# Nanobody binder against the molybdopterin synthase sulfur carrier subunit

Target, the molybdopterin synthase sulfur carrier subunit from Bacillales: MIKVLFFAGMQEAAGTSEMTWDRETVTVEEVRKHVQEVYPQLVQAGVVPVAVNEEFAGEEDPVQAGDTVAFIPPVSGG

Starting binder, a nanobody (VHH): QVQLQESGGGLVQAGGSLRLSCAASGRTDSISSMGWFRQAPGKEREFVAAVSLSSGRTYNADSVKGRFTISRDNAKNTVSLQMNSLKPEDTAVYYCAALASDADLDELLAYWGQGTQVTVSS

Computed backbone of the complex, before any changes:
Amino acid sequence: MIKVLFFAGMQEAAGTSEMTWDRETVTVEEVRKHVQEVYPQLVQAGVVPVAVNEEFAGEEDPVQAGDTVAFIPPVSGG
Amino acid sequence: QVQLQESGGGLVQAGGSLRLSCAASGRTDSISSMGWFRQAPGKEREFVAAVSLSSGRTYNADSVKGRFTISRDNAKNTVSLQMNSLKPEDTAVYYCAALASDADLDELLAYWGQGTQVTVSS
Repeated sequence: MIKVLFFAGMQEAAGTSEMTWDRETVTVEEVRKHVQEVYPQLVQAGVVPVAVNEEFAGEEDPVQAGDTVAFIPPVSGG
Repeated sequence: QVQLQESGGGLVQAGGSLRLSCAASGRTDSISSMGWFRQAPGKEREFVAAVSLSSGRTYNADSVKGRFTISRDNAKNTVSLQMNSLKPEDTAVYYCAALASDADLDELLAYWGQGTQVTVSS
């Protein structure tokens, strides 16, 4: 299971702080696309930075079962 | 809170090199990762490179692998990006970023510098 975390406006728009995806190995890009398919209302999911296990990651970086992927939306005022 | 200050941008000919630096200040003990993103005109901001401040593991976008090297100095909370073999498509505003946890909010937050322009002429 891959765990996906949402914060701030993305958490509000998704209606949850997290989701799971039953996959063994994917890329950050694939997680991003999957999130956009499940939550089309998350318009910013295509562009915000992603962290894998609290570390910035690029689109081609691997994500494995047991990893946590966080979408880091911009926050106004701080 | 975390403040980031970039330096080292400028104009360089293709094939040349530049070294960017970013210093973090403020509540730096919660920073787990630092890195660089870039945004060219008309494009989305994209990941360039990052380093884990706990393990030292580095990450690089495929487009810069073998040409850019990120390094860190944990004593100063400073990261640097050595950019070699620069190409015109590397032209962008480069932003330093820091990823920090906030226990009061139970969140991960990204802090950004103001950006530094890198221009690679043909």

## The site

The target is a small protein that carries sulfur for molybdenum cofactor synthesis. Residues in both chains are numbered sequentially along the sequences shown, so the nanobody numbers follow no antibody scheme.

The nanobody sat on a patch with two characters. One was acidic: the target's Glu54, Glu55, Glu60 and Asp61. The other was greasy: its Phe7, Val47, Pro49, Phe56, Ile72 and Val75. Phe56 lay near the middle, touched by Phe37, Phe47, Ala50, Ala97, Leu99 and Ala110 of the binder. Ser32, Ser33, Ser52 and Tyr59 made hydrogen bonds around it.

All structures here were modelled, and whether a mutation helped or hurt binding was likewise a computed prediction that no experiment has checked. Each round was compared with the parent sequence, the best design at that point.

## CDR2 facing Glu55, and the base of CDR3

Round 1 is a note re S52F + Y59V: the pair was predicted to weaken affinity for the target by a wide margin, and the parent sequence stayed. In the parent, Ser52 and Tyr59 of CDR2 each hydrogen-bonded to the target's Glu55. Phe52 only packed against Glu55, and Val59 just grazed Phe56 and Asp61. Neither new side chain can hydrogen-bond, which probably left Glu55 poorly satisfied. New packing by Ala110 on Ile72 and Trp112 on Pro74 did not make up for it.

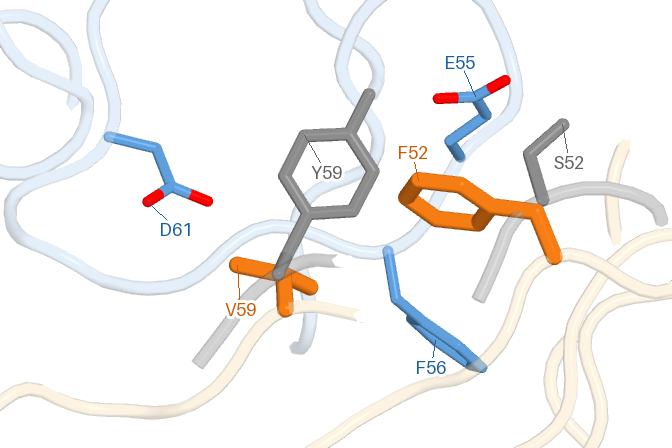
S52F and Y59V beside the target's Glu55, Phe56 and Asp61, with the old side chains gray, the new ones orange and the target's residues blue. Each close-up shows one of several predicted models, with close polar atoms joined by dashes; some don't hold up in repeat predictions, and the text doesn't count them.

Variant R57K + A110T, scored against the target in round 2, gave a large predicted loss in affinity and was not kept. Residue 57 in CDR2 had no steady contact as either arginine or lysine. Ala110, near the end of CDR3, had packed on the target's Phe56, whereas Thr110 made only glancing contact with Phe56 and Ile72. The bulkier, more polar threonine may have suited that spot less well, but the two mutations were not separated.

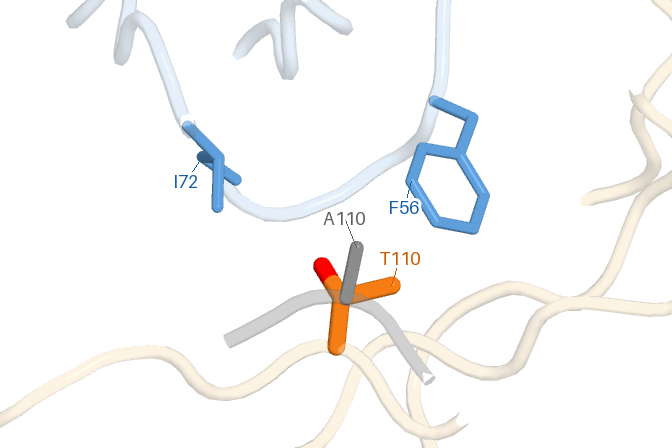
A110T beside the target's Phe56 and Ile72.

## CDR1 and its neighbours over Phe56

Round 3 flagged G35L + A98M as probably looser than the parent sequence, which was retained. Gly35 of CDR1 and Ala98 of CDR3 had both merely brushed Phe56. Leu35 packed on the target's Pro49 and Phe56, while Met98 lost steady contact. The whole binder shifted: Arg57 gained a salt bridge with Asp61, but Ser32 and Ser33 lost their packing on Glu54 and Glu55, and Phe37 came off Phe56. The larger side chains perhaps forced that shift.

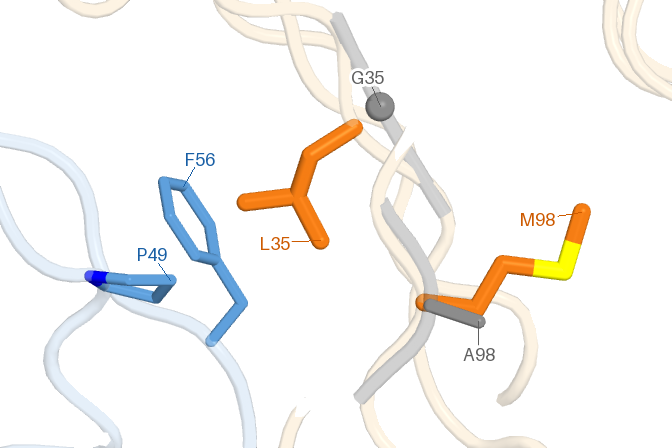
G35L and A98M beside the target's Pro49 and Phe56, with the old binder laid onto the new pose.

Let's talk about S33I + L99M, round 4. It was predicted to hurt binding badly, so the parent sequence stood. Ser33 of CDR1 had packed on Glu55 and hydrogen-bonded to the backbone of Phe56; Leu99 of CDR3 had covered Glu54, Glu55, Phe56 and Ile72. Neither replacement could be placed reliably, so there were no new contacts to read. Isoleucine cannot make serine's hydrogen bond, which may be part of the reason.

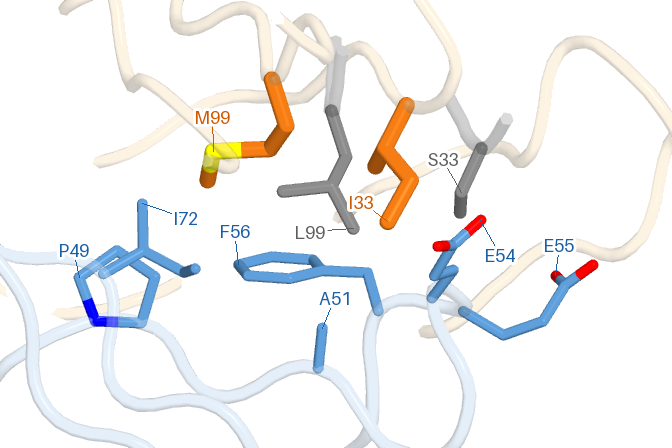
S33I and L99M beside the target's Pro49, Ala51, Glu54, Glu55, Phe56 and Ile72.

A note re S32L, tested alone in round 5: it was predicted to weaken affinity for the target, and it was dropped. Ser32 of CDR1 had packed on Glu54 and hydrogen-bonded to that residue's backbone. Leu32 kept the packing but, having no polar group, lost the bond. That loss was the likeliest cause.

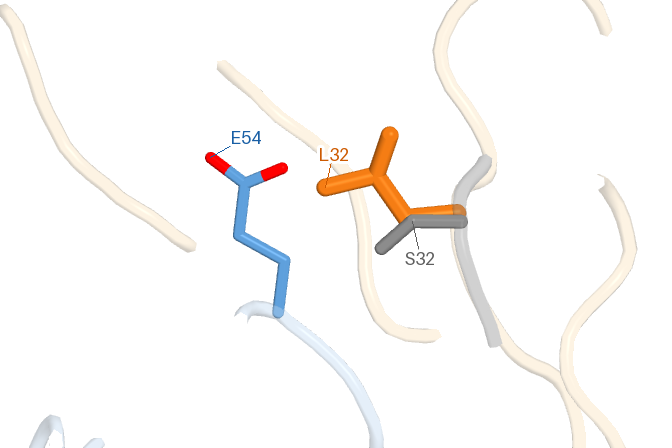
S32L beside the target's Glu54.

## Positions 59, 32 and 107 around the rim

Variant Y59F + A97E, scored in round 6, came out with a large predicted loss in affinity, and the parent sequence was unchanged. Tyr59 had hydrogen-bonded to Glu55, and Ala97 of CDR3 had packed on Phe56. The model gave no dependable placement for Phe59 or Glu97. A new negative charge facing an acidic site was a plausible problem, though the missing tyrosine hydroxyl could have contributed too.

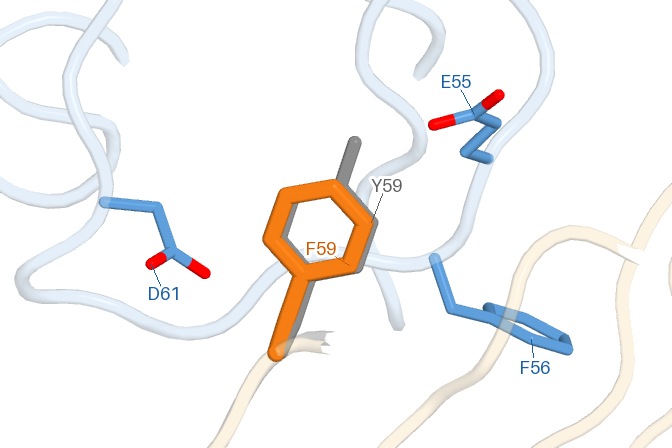
Y59F beside the target's Glu55, Phe56 and Asp61, with the variant laid onto the earlier design's pose.

Round 7 flagged S32H + R57L as probably looser than the parent sequence, and neither mutation was kept. His32 still packed on Glu54 but no longer hydrogen-bonded to its backbone. Residue 57 had no steady contact before or after. The lost bond was again the visible change, although swapping a positive arginine for leucine near so many acids may also have cost something.

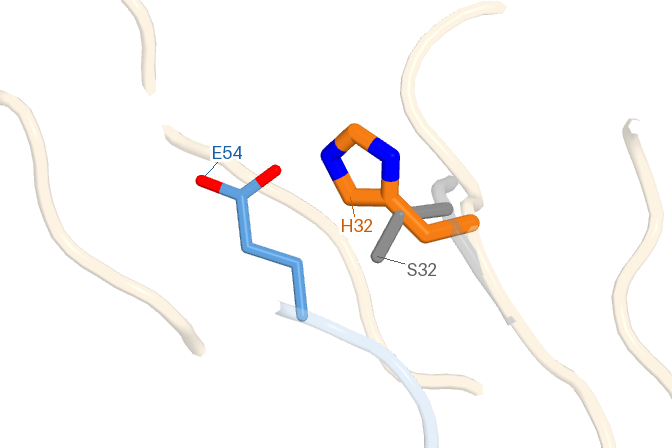
S32H beside the target's Glu54.

Let's talk about S55T + E107M, round 8. It was predicted to help binding to the target, and both mutations were carried into the new parent sequence. Residue 55 in CDR2 only skimmed Glu55 either way. In CDR3, Glu107 had packed on the target's Phe7; Met107 packed on Phe7 and also on Pro73. A nonpolar side chain probably suits those two greasy residues better than a charged one, though the pair was tested only together.

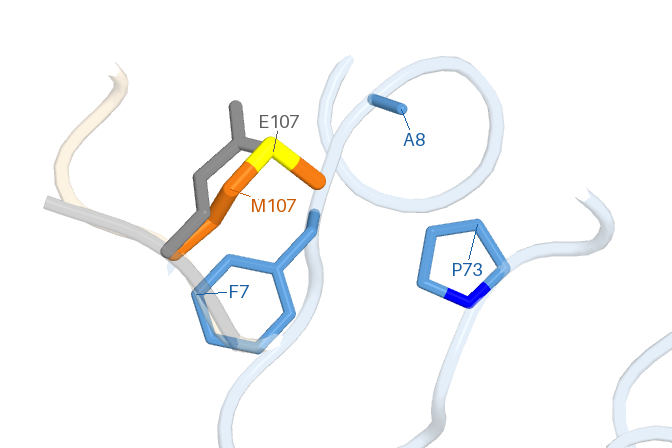
E107M beside the target's Phe7, Ala8 and Pro73.

## Ser52, and the tail of CDR3

A note re S52T, on its own in round 9: this was predicted to weaken affinity for the target greatly, and the parent sequence held. Oddly, Thr52 kept both the hydrogen bond to Glu55 and the packing on it. The differences were elsewhere: Phe47 lost its packing on Phe56 and Ala57, and Tyr59 lost its packing on Glu55. The extra methyl group may have disturbed the neighbours, but the contacts do not fully explain so large a drop.

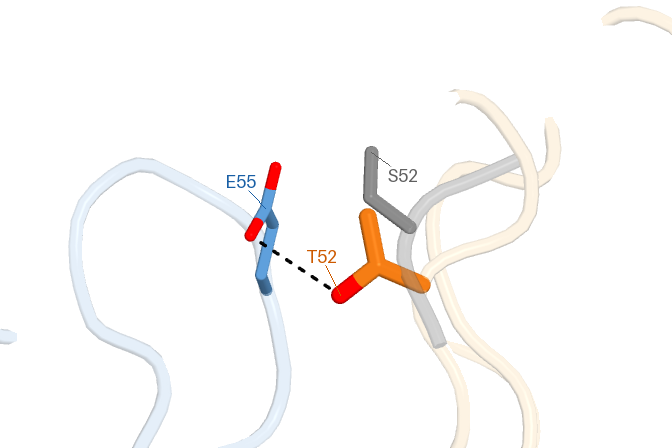
S52T beside the target's Glu55.

Variant S52I + S54A, scored in round 10, again gave a large predicted loss in affinity and was set aside. Ser52 had held Glu55 as before, while Ser54 had barely met it. Neither new residue had a trustworthy position in the model. Isoleucine cannot replace serine's hydrogen bond, which fits the result without proving the cause.

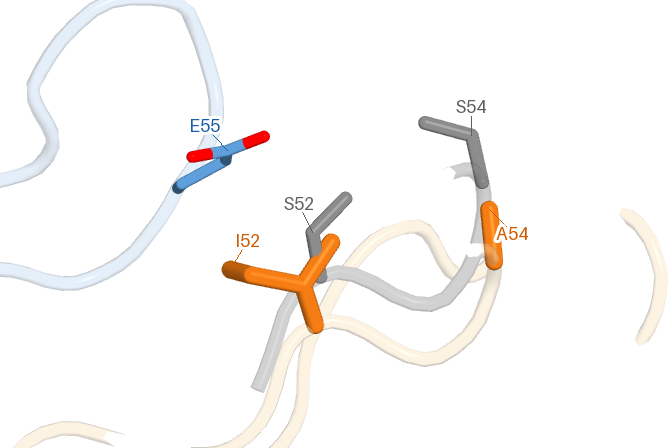
S52I and S54A beside the target's Glu55.

Round 11 flagged D104E + L109I as probably tighter than the parent sequence, and both became part of it. Residue 104 in CDR3 had no steady contact as aspartate or glutamate. Leu109 had just reached Ile72, whereas Ile109 packed on the target's Val75. That nonpolar contact is the likelier source of the gain, but D104E was never tested apart from it.

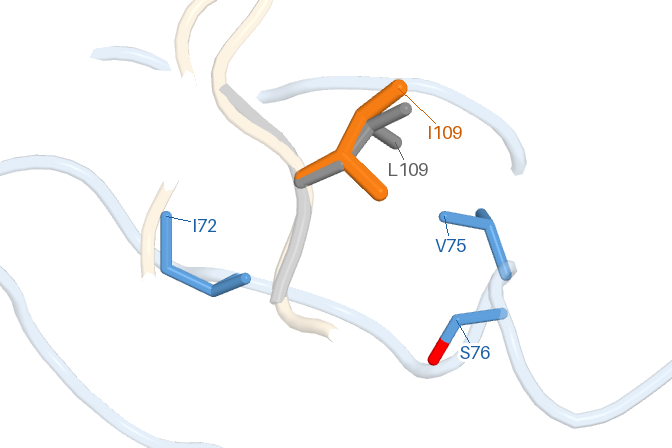
L109I beside the target's Ile72, Val75 and Ser76.

Let's talk about G35W + S52N, round 12. It was predicted to hurt binding severely, and the parent sequence remained. Gly35 had only grazed Phe56, and Ser52 had bonded to and packed on Glu55. Both replacements were modelled without confidence. Tryptophan is far larger than glycine and may not have fitted beneath the loops, but the round could not separate that from the loss of Ser52.

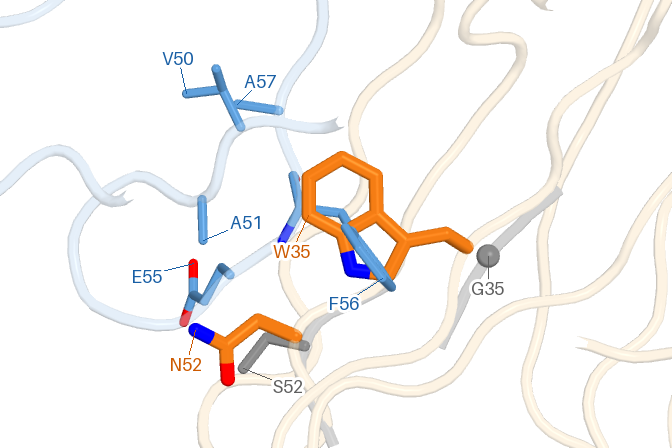
G35W and S52N beside the target's Val50, Ala51, Glu55, Phe56 and Ala57, with the variant laid onto the earlier design's pose.

## Position 59 and CDR1

A note re Y59K, a single mutation in round 13: it was predicted to improve affinity for the target, and Lys59 joined the parent sequence. Tyr59 had hydrogen-bonded to and packed on Glu55. Lys59 gave that up and packed on Ala57 and Asp61 instead. Its positive charge probably suits this acidic surface.

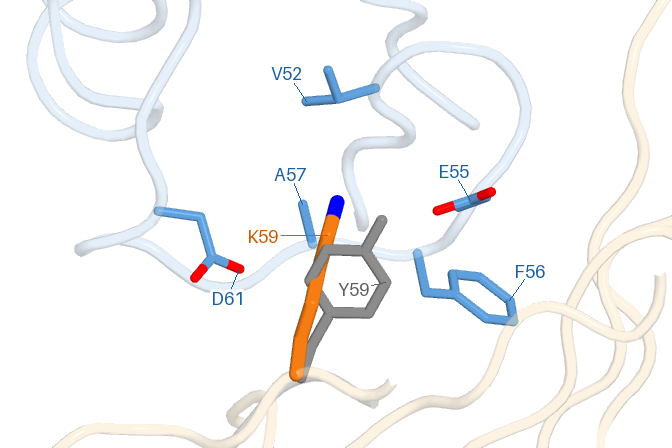
Y59K beside the target's Val52, Glu55, Phe56, Ala57 and Asp61.

Variant S32L, scored in round 14 on the newer background, showed essentially no predicted change in affinity, so the parent sequence kept Ser32. As in round 5, leucine packed on Glu54 without the backbone hydrogen bond. This time Leu99 gained packing on Ala51, while Lys59 lost Ala57 and Leu108 lost Glu54. The bond seemed to matter less in this background, for reasons the contacts do not make clear.

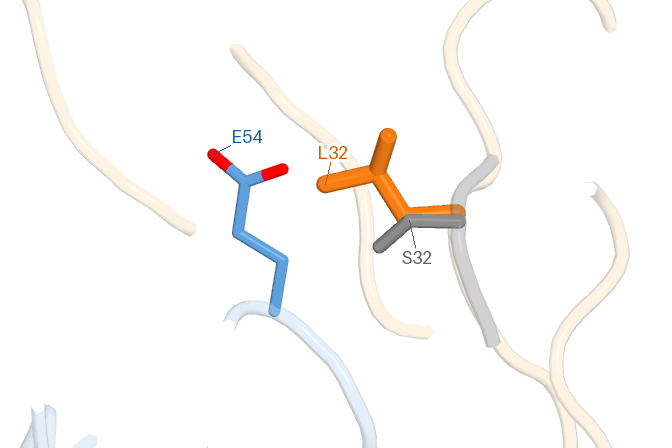
S32L beside the target's Glu54.

Round 15 flagged S33D + L108F as probably looser than the parent sequence, which went forward unaltered. Asp33 kept the hydrogen bond to the backbone of Phe56 but set a negative charge close to the target's Glu55, a likely source of repulsion. Phe108 still packed on Phe7 and Glu54, trading Ile72 for Ala70. Ser52 also lost its hydrogen bond to Glu55, and Ala50 its packing on Phe56.

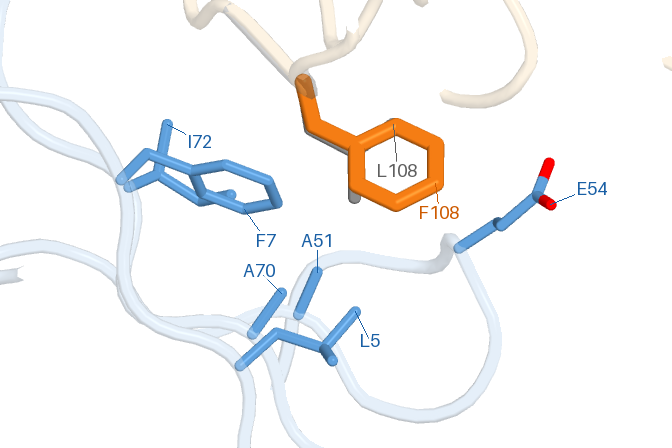
L108F beside the target's Leu5, Phe7, Ala51, Glu54, Ala70 and Ile72.

Let's talk about S33W + A110P, round 16. It was predicted to hurt binding to the target by a large margin and was discarded. Ser33 had bonded to the backbone of Phe56, and Ala110 had packed on that residue's side chain. Neither Trp33 nor Pro110 settled into a reliable position. Both Trp33's bulk and Pro110's rigidity could plausibly have disrupted this close-packed area.

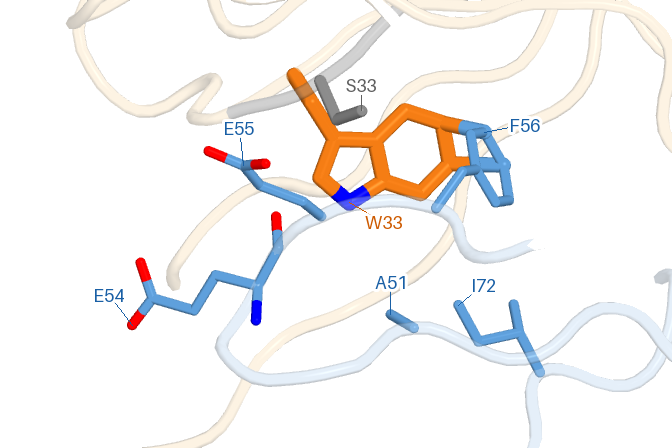
S33W beside the target's Ala51, Glu54, Glu55, Phe56 and Ile72.

## CDR3 against the greasy patch

A note re L53R + I109V, round 17: the pair was predicted to leave affinity for the target about as it was, and the parent sequence was retained. Residue 53 in CDR2 had no steady contact as leucine or arginine. Val109 touched Ile72 and Val75 only lightly, where Ile109 had packed on Val75. Valine is slightly smaller but equally nonpolar, which may be why little changed.

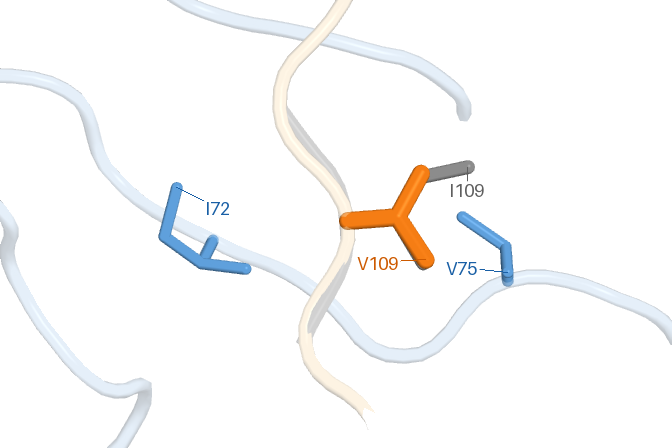
I109V beside the target's Ile72 and Val75.

Variant R57K + L99S, scored in round 18, gave a large predicted loss in affinity and was rejected. By now Arg57 formed a salt bridge with the target's Glu55, and Leu99 packed on Glu54, Glu55, Phe56 and Ile72. Neither replacement was modelled confidently. Serine is small and polar, so it probably could not fill leucine's place, though R57K may have contributed.

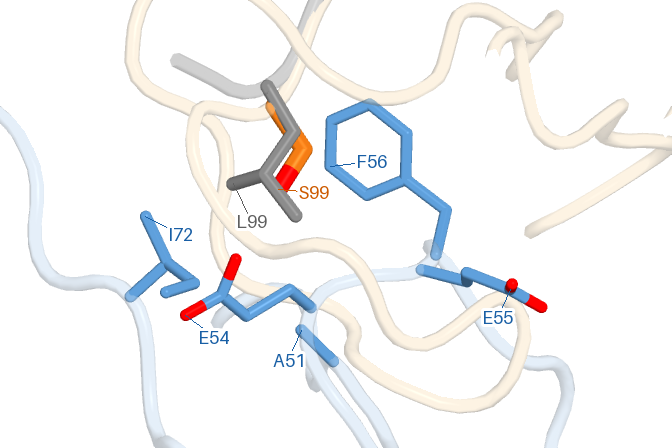
L99S beside the target's Ala51, Glu54, Glu55, Phe56 and Ile72.

## The best design

The best sequence was the parent left after round 13, carrying S55T + E107M + D104E + L109I + Y59K. It was predicted to bind far better than the starting nanobody.

Final binder: QVQLQESGGGLVQAGGSLRLSCAASGRTDSISSMGWFRQAPGKEREFVAAVSLSTGRTKNADSVKGRFTISRDNAKNTVSLQMNSLKPEDTAVYYCAALASDAELDMLIAYWGQGTQVTVSS

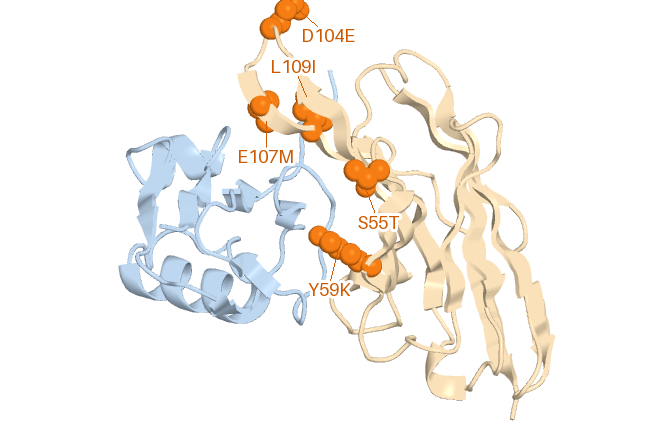
The whole final complex, with the target pale blue, the binder pale orange and the side chains that differ from the start shown as orange spheres.

## What this target wants from a binder

The predictions favored a small hydroxyl side chain at Ser52, facing the target's Glu55. Every replacement there scored far worse, and even threonine did so alone. Ser33 also looked worth keeping for its bond to the backbone of Phe56; isoleucine, aspartate and tryptophan all lost ground, though always with a partner mutation. Ser32 was more forgiving, since leucine hurt in the first background and was neutral in a later one.

Over Phe56 and Ile72, the predictions favored leucine at 99 and small alanines at 97 and 110, with the caution that these were only changed in pairs. Bulk at Gly35 also went with losses.

Along the rim, a positive charge at 59 was the clearest single gain, and it matched the acidic surroundings. Nonpolar side chains at 107 and 109 appeared to suit Phe7, Pro73 and Val75, with isoleucine and valine nearly interchangeable at 109. Arg57 is best left alone, given its salt bridge in the final model.

What to avoid, on these predictions, is added negative charge facing Glu54, Glu55, Glu60 and Asp61, and large side chains forced into the close-packed centre.